# Recognition of MJ1624 by a minibinder

The binder covered a largely helical surface of the UPF0292 protein MJ1624 from Methanocaldococcus jannaschii. Helices near the two ends of the target chain presented leucine and phenylalanine side chains, while another helix and its adjoining loop offered glutamates and a lysine.

Target sequence: MRRDEYFEKLLEVIEELKIEAEEKPIIVEGKRDVESLEKLGVEGTFIIIAKTPIYLIADELVRKRVKEVILLTDFDRRGRMLAKAIIEEFRHRGIKVNTKIRHEIFIYTNSGIRDIESLFSYVNKRLF

Starting binder, 64 residues: KRRKLVFVILNVSDGDDSFKLLVFFLRSMPVRRRKRKALDVLKRLLKRKGIKYSDVEVKVQVID

In silico complex, binder last:
Amino acid sequence: MRRDEYFEKLLEVIEELKIEAEEKPIIVEGKRDVESLEKLGVEGTFIIIAKTPIYLIADELVRKRVKEVILLTDFDRRGRMLAKAIIEEFRHRGIKVNTKIRHEIFIYTNSGIRDIESLFSYVNKRLF
Amino acid sequence: KRRKLVFVILNVSDGDDSFKLLVFFLRSMPVRRRKRKALDVLKRLLKRKGIKYSDVEVKVQVID
């Protein structure tokens, strides 16, 4: 697949994220991930996990009757381990963890970013 | 090849700091509507950040 086709697919994934985020919270690691997504026009409920233990986040989501979240942790080893921990904890609570968007972002950036914080810059550099 | 998605870039400044907001739309959407919708996104973002829209300068750029 040509590089410009990857970029078109990436933009489509970000549009999918905007739609999914209308009803599902987005889990990110930090404030700078939120800023990156907001600069791409993503709106929604952001949950920053670096400040709160995973089980407390799960308790709050259960209380709010949230059934599904969008997982956007970093792509590095720590982000993958964190993703695994979130998936396991939320599975026990009946909360579906959508990992599809995270995976597609990694693919269509051609593994060129390590974190969501970098997504805005990646897109901005490729507008032309 | 023509992209399905086109961009509106909002360059936002308060004199000290600046940032870009990128919003994309289907090519079929009229340019006036793209600009209006992009500004709406910015206004909501600024409100969430506690920043008055009247306190920023906004320059709009449309990318085909």

The binder laid its strands across the nonpolar side chains and its helix against the glutamates. Each candidate was made from, and compared with, the working design, the best variant up to that point. All structures, and all gains, losses and ties in binding, were computed rather than measured.

## Lys4Tyr and Arg48Asn

Together, Lys4Tyr and Arg48Asn greatly reduced predicted binding. Binder Lys4 had only grazed the target, whereas Arg48 had formed salt bridges with target Glu38 and Glu43. A short, neutral asparagine cannot replace these, a plausible cause, although the candidate could not be placed reliably on the target.

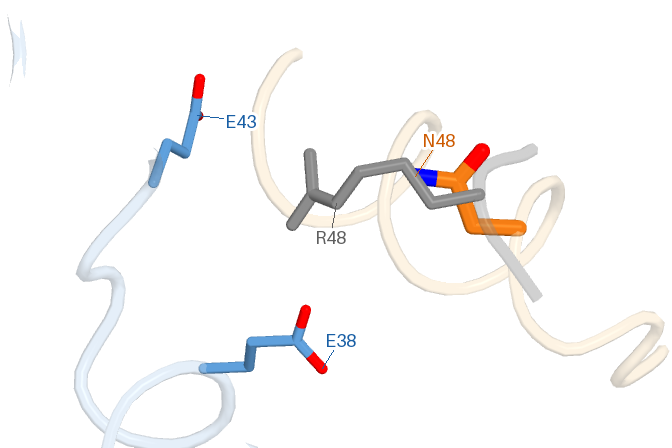
Arg48Asn near target Glu38 and Glu43, with the old side chain gray, the new one orange and target residues blue. The close-ups each come from a single predicted structure, whose polar contacts are dashed; only those that persist from model to model count as bonds in the text.

## Phe24Val

Phe24Val was predicted to impair binding. On the binder's second strand, the phenylalanine had rested against target Leu11, Ile14 and Glu15. Valine reached only Glu15, and nearby binder Leu22 also lost contacts, suggesting that the ring helped seat this strand.

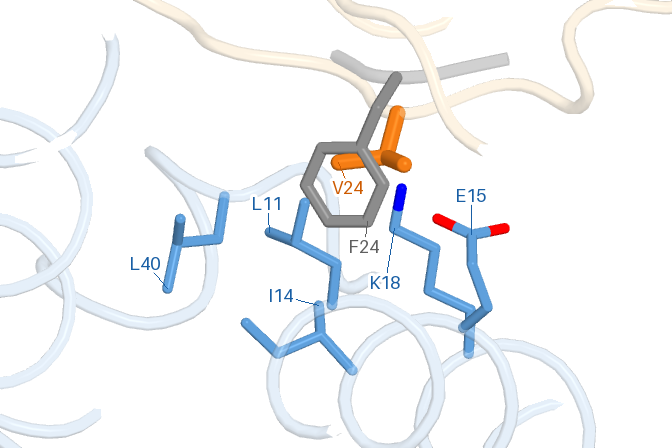
Phe24Val beside target Leu11, Ile14 and Glu15.

## Leu22Phe and Phe24Trp

Predicted binding was reduced by Leu22Phe with Phe24Trp. Both larger side chains kept their partners and added others, Phe22 reaching target Val123 and Trp24 reaching target Leu40. However, binder Leu5 and Ile9 lost contact with target Leu11 and Leu127, respectively, so the added bulk may have displaced the first strand.

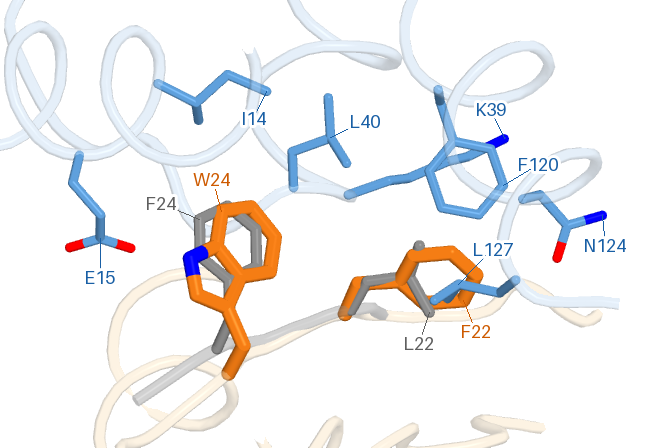
Leu22Phe and Phe24Trp among target Ile14, Glu15, Leu40, Phe120 and Leu127.

## Leu22Ile and Leu45Tyr

Leu22Ile with Leu45Tyr improved predicted binding, and both entered the working design. Binder Ile22 kept the backbone hydrogen bond to target Lys39 and the packing against Phe120, Asn124 and Leu127, while giving up Leu40. On the binder's helix, Tyr45 lay against target Glu38, as leucine had. Isoleucine's preference for strands or tyrosine's broader face may have helped, but their effects were not separated.

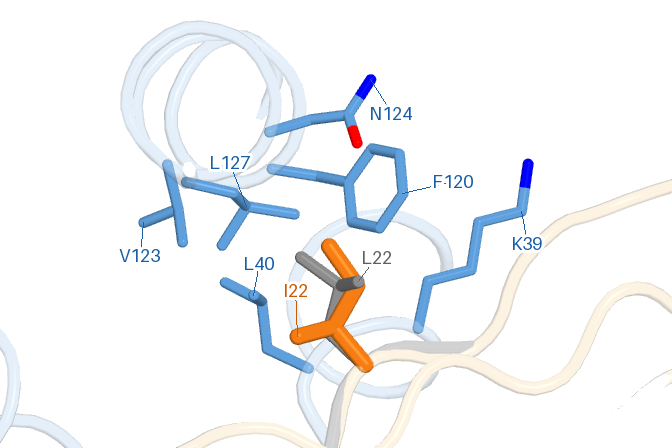
Leu22Ile with target Lys39, Leu40, Phe120, Asn124 and Leu127.

## Lys1Met and Arg36Lys

The pairing of Lys1Met and Arg36Lys was predicted to impair binding. Neither binder position, at the chain's start or in the helix, touched the target consistently before or after. Binder Lys4 and Leu5 lost backbone hydrogen bonds to target Glu8, but the contacts showed no direct link to the mutations.

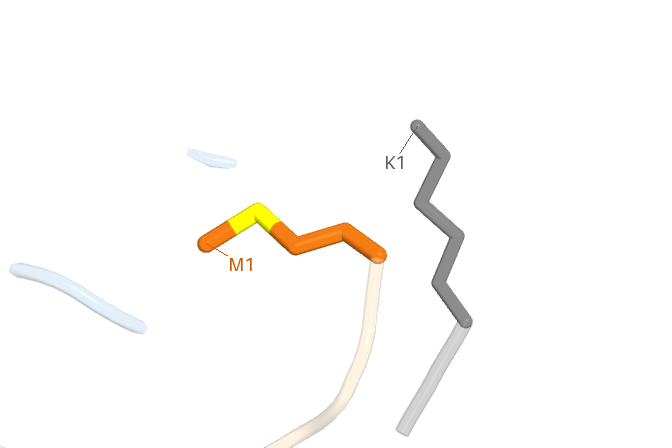
Lys1Met, with the old binder overlaid on the new pose and no target residue near enough to draw.

## Lys49Tyr

Lys49Tyr reduced predicted binding. The lysine, on the binder's helix, had formed a salt bridge with target Glu38; tyrosine offered a hydrogen bond and packing instead. Binder Arg48 also lost its bridge to target Glu43. This acidic patch apparently favored a positive charge here.

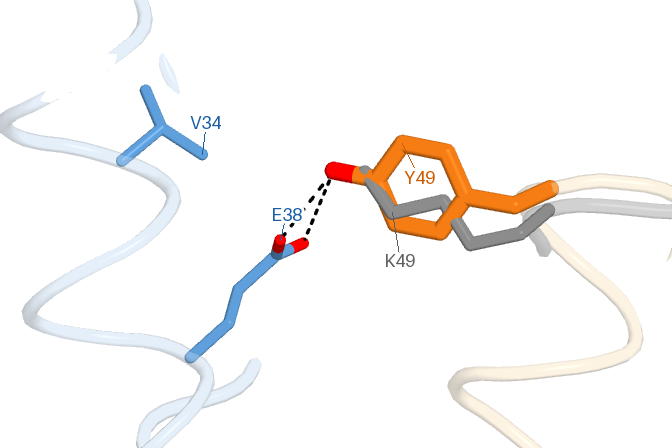
Lys49Tyr beside target Val34 and Glu38.

## Lys20Ser and Phe24Gln

With Lys20Ser and Phe24Gln, predicted binding was sharply reduced. Binder Lys20 had lain against target Phe120 and hydrogen-bonded to Asn124, whereas serine scarcely reached the surface. Binder Gln24 hydrogen-bonded to target Glu15 and the Leu11 backbone but lost Ile14. The new polar bonds probably did not repay the packing lost along the second strand.

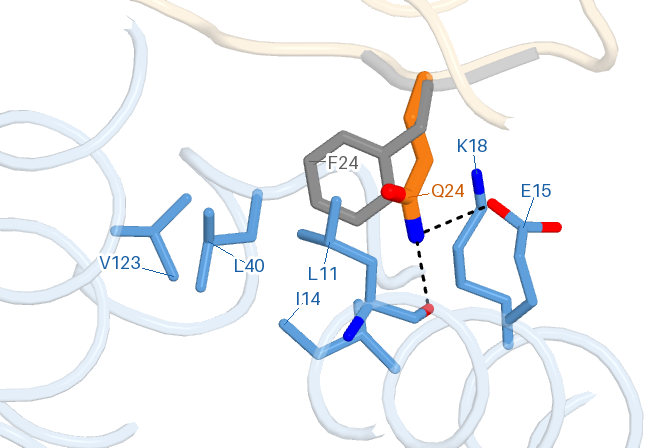
Phe24Gln facing target Leu11, Ile14 and Glu15.

## Phe7Tyr and Tyr45Lys

Phe7Tyr combined with Tyr45Lys was predicted to impair binding severely. Binder Phe7, on the first strand, had touched target Phe7, Leu11 and Leu127, and binder Tyr45 had covered target Glu38. A hydroxyl in nonpolar surroundings or the loss of the helix's ring could have been costly, but no dependable pose emerged to distinguish them.

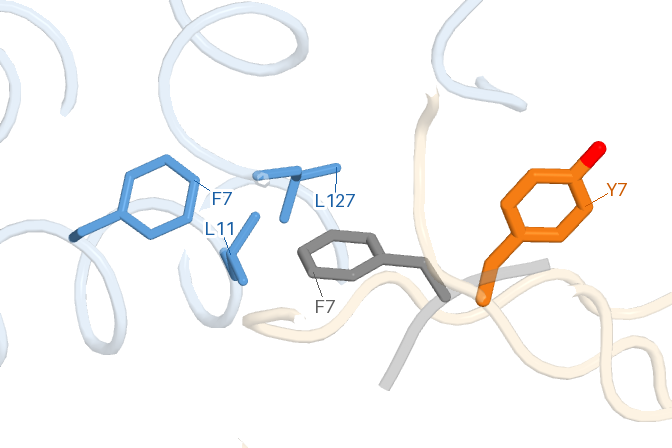
Binder mutation Phe7Tyr near target Phe7, Leu11 and Leu127.

## Arg3Lys

Arg3Lys left predicted binding essentially unchanged and was not retained. This binder loop residue kept its charge and shifted from target Phe7 to Glu8, suggesting some latitude in how the loop lay.

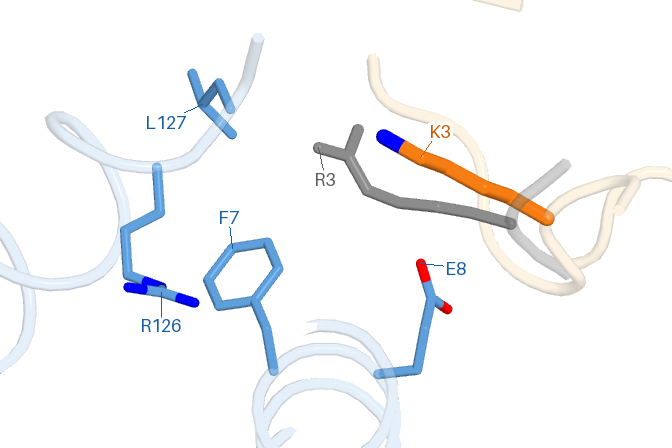
Arg3Lys with target Phe7, Glu8, Arg126 and Leu127.

## Leu21Met

Predicted binding was slightly improved by Leu21Met, which joined the working design. Both side chains leaned from the binder's second strand onto target Lys39. Flexible methionine may have fitted the lysine's hydrocarbon stem better, though no new contact explained the gain.

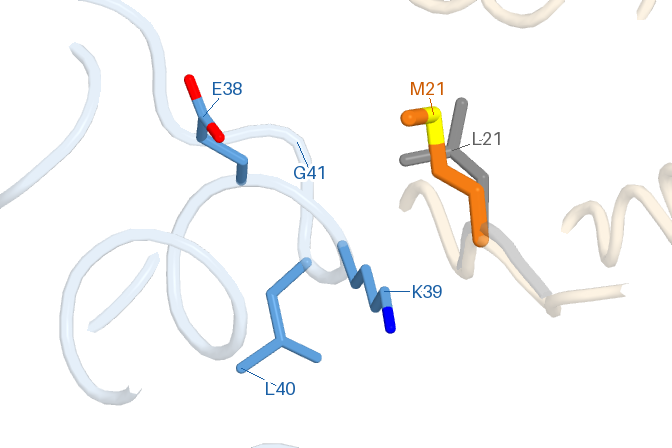
Leu21Met beside target Glu38, Lys39, Leu40 and Gly41.

## Met21Trp and Ile22Gln

Met21Trp and Ile22Gln together reduced predicted binding greatly. Binder Met21 had touched target Lys39, while Ile22 had bonded to its backbone and nestled against target Phe120, Asn124 and Leu127. The candidate's placement was uncertain, so crowding by tryptophan and the cost of burying glutamine remained conjectures.

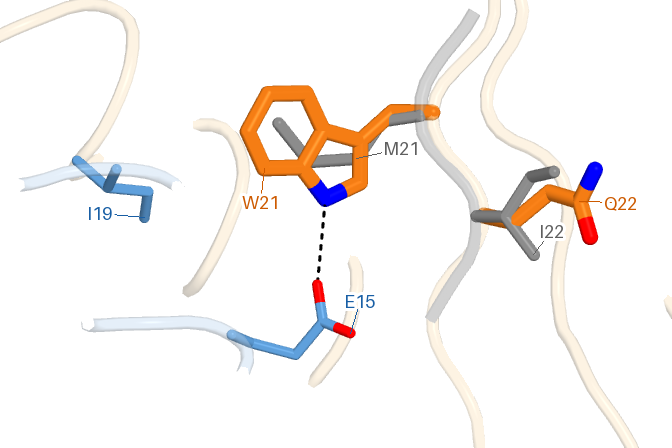
Ile22Gln and Met21Trp near target Glu15 and Ile19, with the old binder overlaid on the new pose.

## Arg3Tyr and Leu46Ala

Predicted binding stayed about level with Arg3Tyr and Leu46Ala, and neither was kept. Binder Arg3 had contacted target Phe7 and the backbone of Arg126 and Leu127; tyrosine instead met target Arg3 and Glu8, perhaps an even exchange. Position 46 on the binder's helix made no lasting contact in either form.

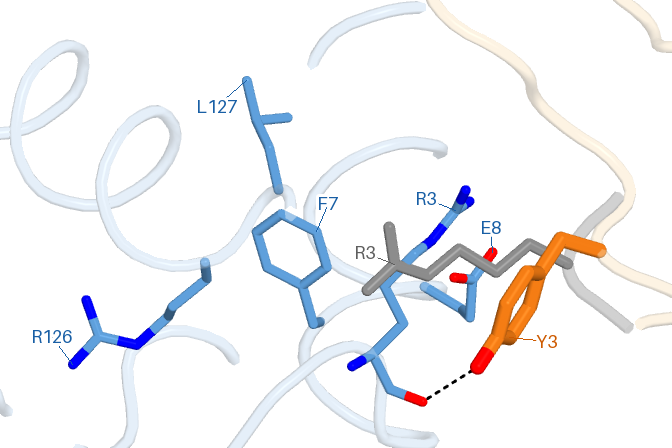
Binder mutation Arg3Tyr among target Arg3, Phe7, Glu8, Arg126 and Leu127.

## Ile9Met, Phe24Tyr and Arg44Lys

The candidate carrying Ile9Met, Phe24Tyr and Arg44Lys had much reduced predicted binding. Binder Ile9 had touched target Leu127, Phe24 had sat against target Leu11, Ile14, Glu15 and Val123, and Arg44 had paired with target Glu43. Although each mutation was chemically conservative, the combination gave no trustworthy complex, leaving the cause unresolved.

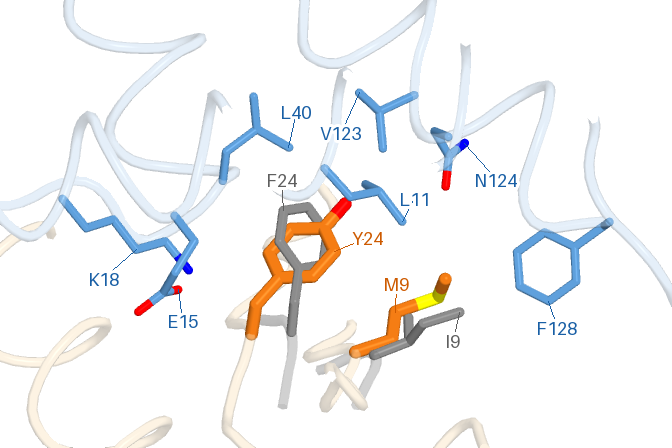
Phe24Tyr and Ile9Met with target Leu11, Glu15, Val123 and Phe128.

## Phe7Pro, Val41Tyr and Ile63Leu

Phe7Pro, Val41Tyr and Ile63Leu were jointly predicted to improve binding, and all were carried forward. On the binder's helix, Val41 had merely brushed target Gly41 and Glu43. Tyrosine packed against both and hydrogen-bonded to the target backbone at Glu38 and Val42. Binder Pro7 retained only target Leu127, and Leu63, on the third strand, kept target Phe128. The tyrosine's longer reach was a plausible source of the gain, but it was never tested alone.

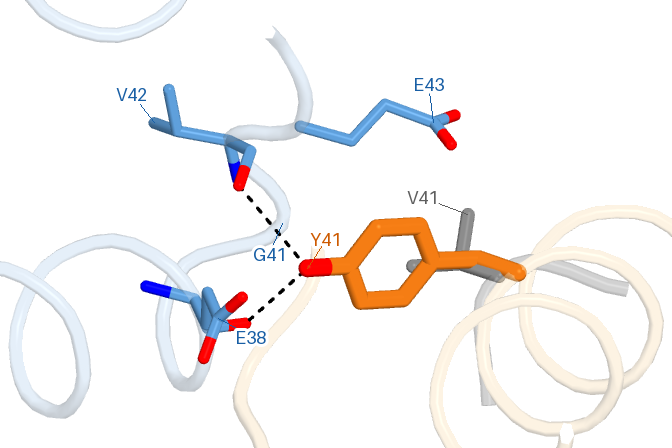
Val41Tyr beside target Glu38, Gly41, Val42 and Glu43.

## Ile22Tyr and Tyr45Phe

Ile22Tyr with Tyr45Phe reduced predicted binding. Binder Tyr22 gained contact with target Leu40 and a hydrogen bond to Asn124, but binder Lys20 lost its own bond to that asparagine. Binder Phe45 still covered target Glu38. Competition for Asn124 or removal of the hydroxyl at binder position 45 might have been responsible.

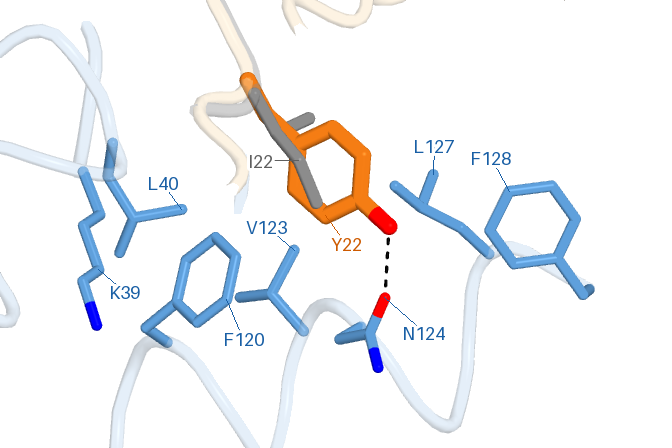
Ile22Tyr among target Lys39, Leu40, Phe120, Asn124 and Leu127.

## Lys20Gln, Val23Leu and Val60Ile

Lys20Gln, Val23Leu and Val60Ile made little difference to predicted binding and were not adopted. Binder Gln20 stayed against target Phe120 without bonding to Asn124, hinting that this bond was dispensable. Before and after, binder position 23 only skimmed the target and position 60 had no persistent contact.

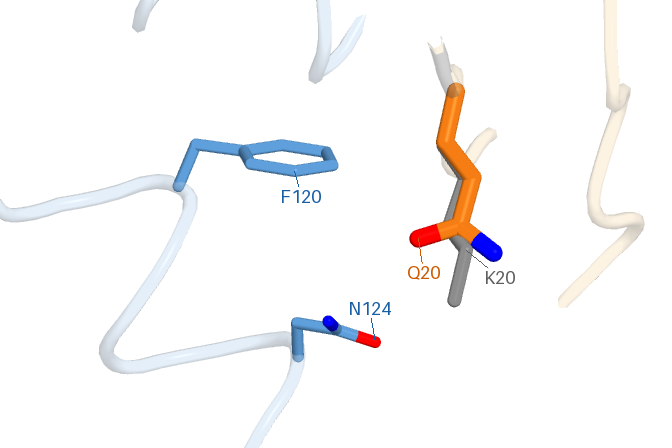
Lys20Gln beside target Phe120 and Asn124.

## Ile22Phe

With Ile22Phe, predicted binding was practically unchanged, so isoleucine stayed. Phenylalanine preserved the existing contacts, reached target Val123 and added a backbone hydrogen bond to target Gly41. The site apparently had room for a ring, yet the extra contacts brought no net gain.

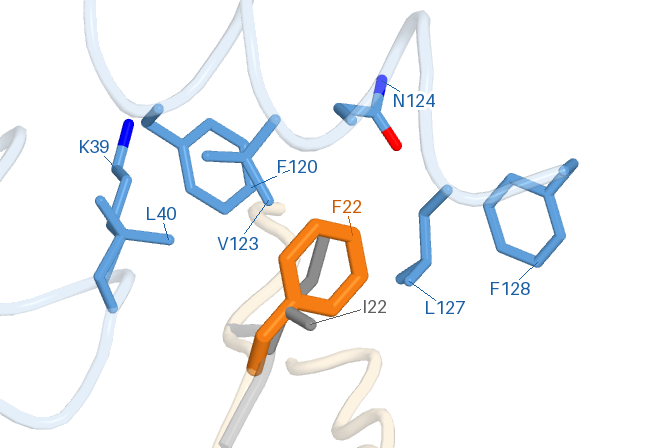
Ile22Phe with target Lys39, Phe120, Val123, Asn124 and Leu127.

## The resulting design

The best design overall carried Phe7Pro, Leu21Met, Leu22Ile, Val41Tyr, Leu45Tyr and Ile63Leu. Its predicted binding was greatly improved over the start, and its interface was modelled with confidence.

Final sequence: KRRKLVPVILNVSDGDDSFKMIVFFLRSMPVRRRKRKALDYLKRYLKRKGIKYSDVEVKVQVLD

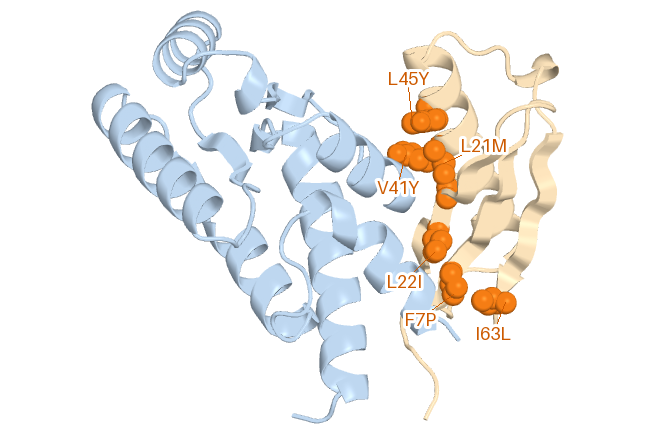
The whole final complex, with the target pale blue, the binder pale orange and side chains that differ from the start as orange spheres.

## What the target favored

Along the binder's second strand, the predictions favored nonpolar packing: methionine at 21, narrowly, against target Lys39; isoleucine or phenylalanine at 22 against target Phe120 and Leu127, with a backbone bond to Lys39; and phenylalanine at 24 against target Leu11 and Val123. A long side chain at binder position 20 maintained contact with target Phe120. Binder Leu5, Pro7, Ile9 and Leu63 extended the cover over target Leu11, Leu127 and Phe128.

Opposite target Glu38 and Glu43, the predictions favored a positively charged binder helix bearing Arg44, Arg48 and Lys49, with tyrosines at 41 and 45, although each tyrosine arrived alongside other mutations.

The clearest changes to avoid were shrinking binder Phe24 and removing the charge of Lys49, each predicted to impair binding on its own. Combined mutations also cautioned against other replacements of Phe24, polar groups at binder position 22, serine at 20 and the loss of Arg48.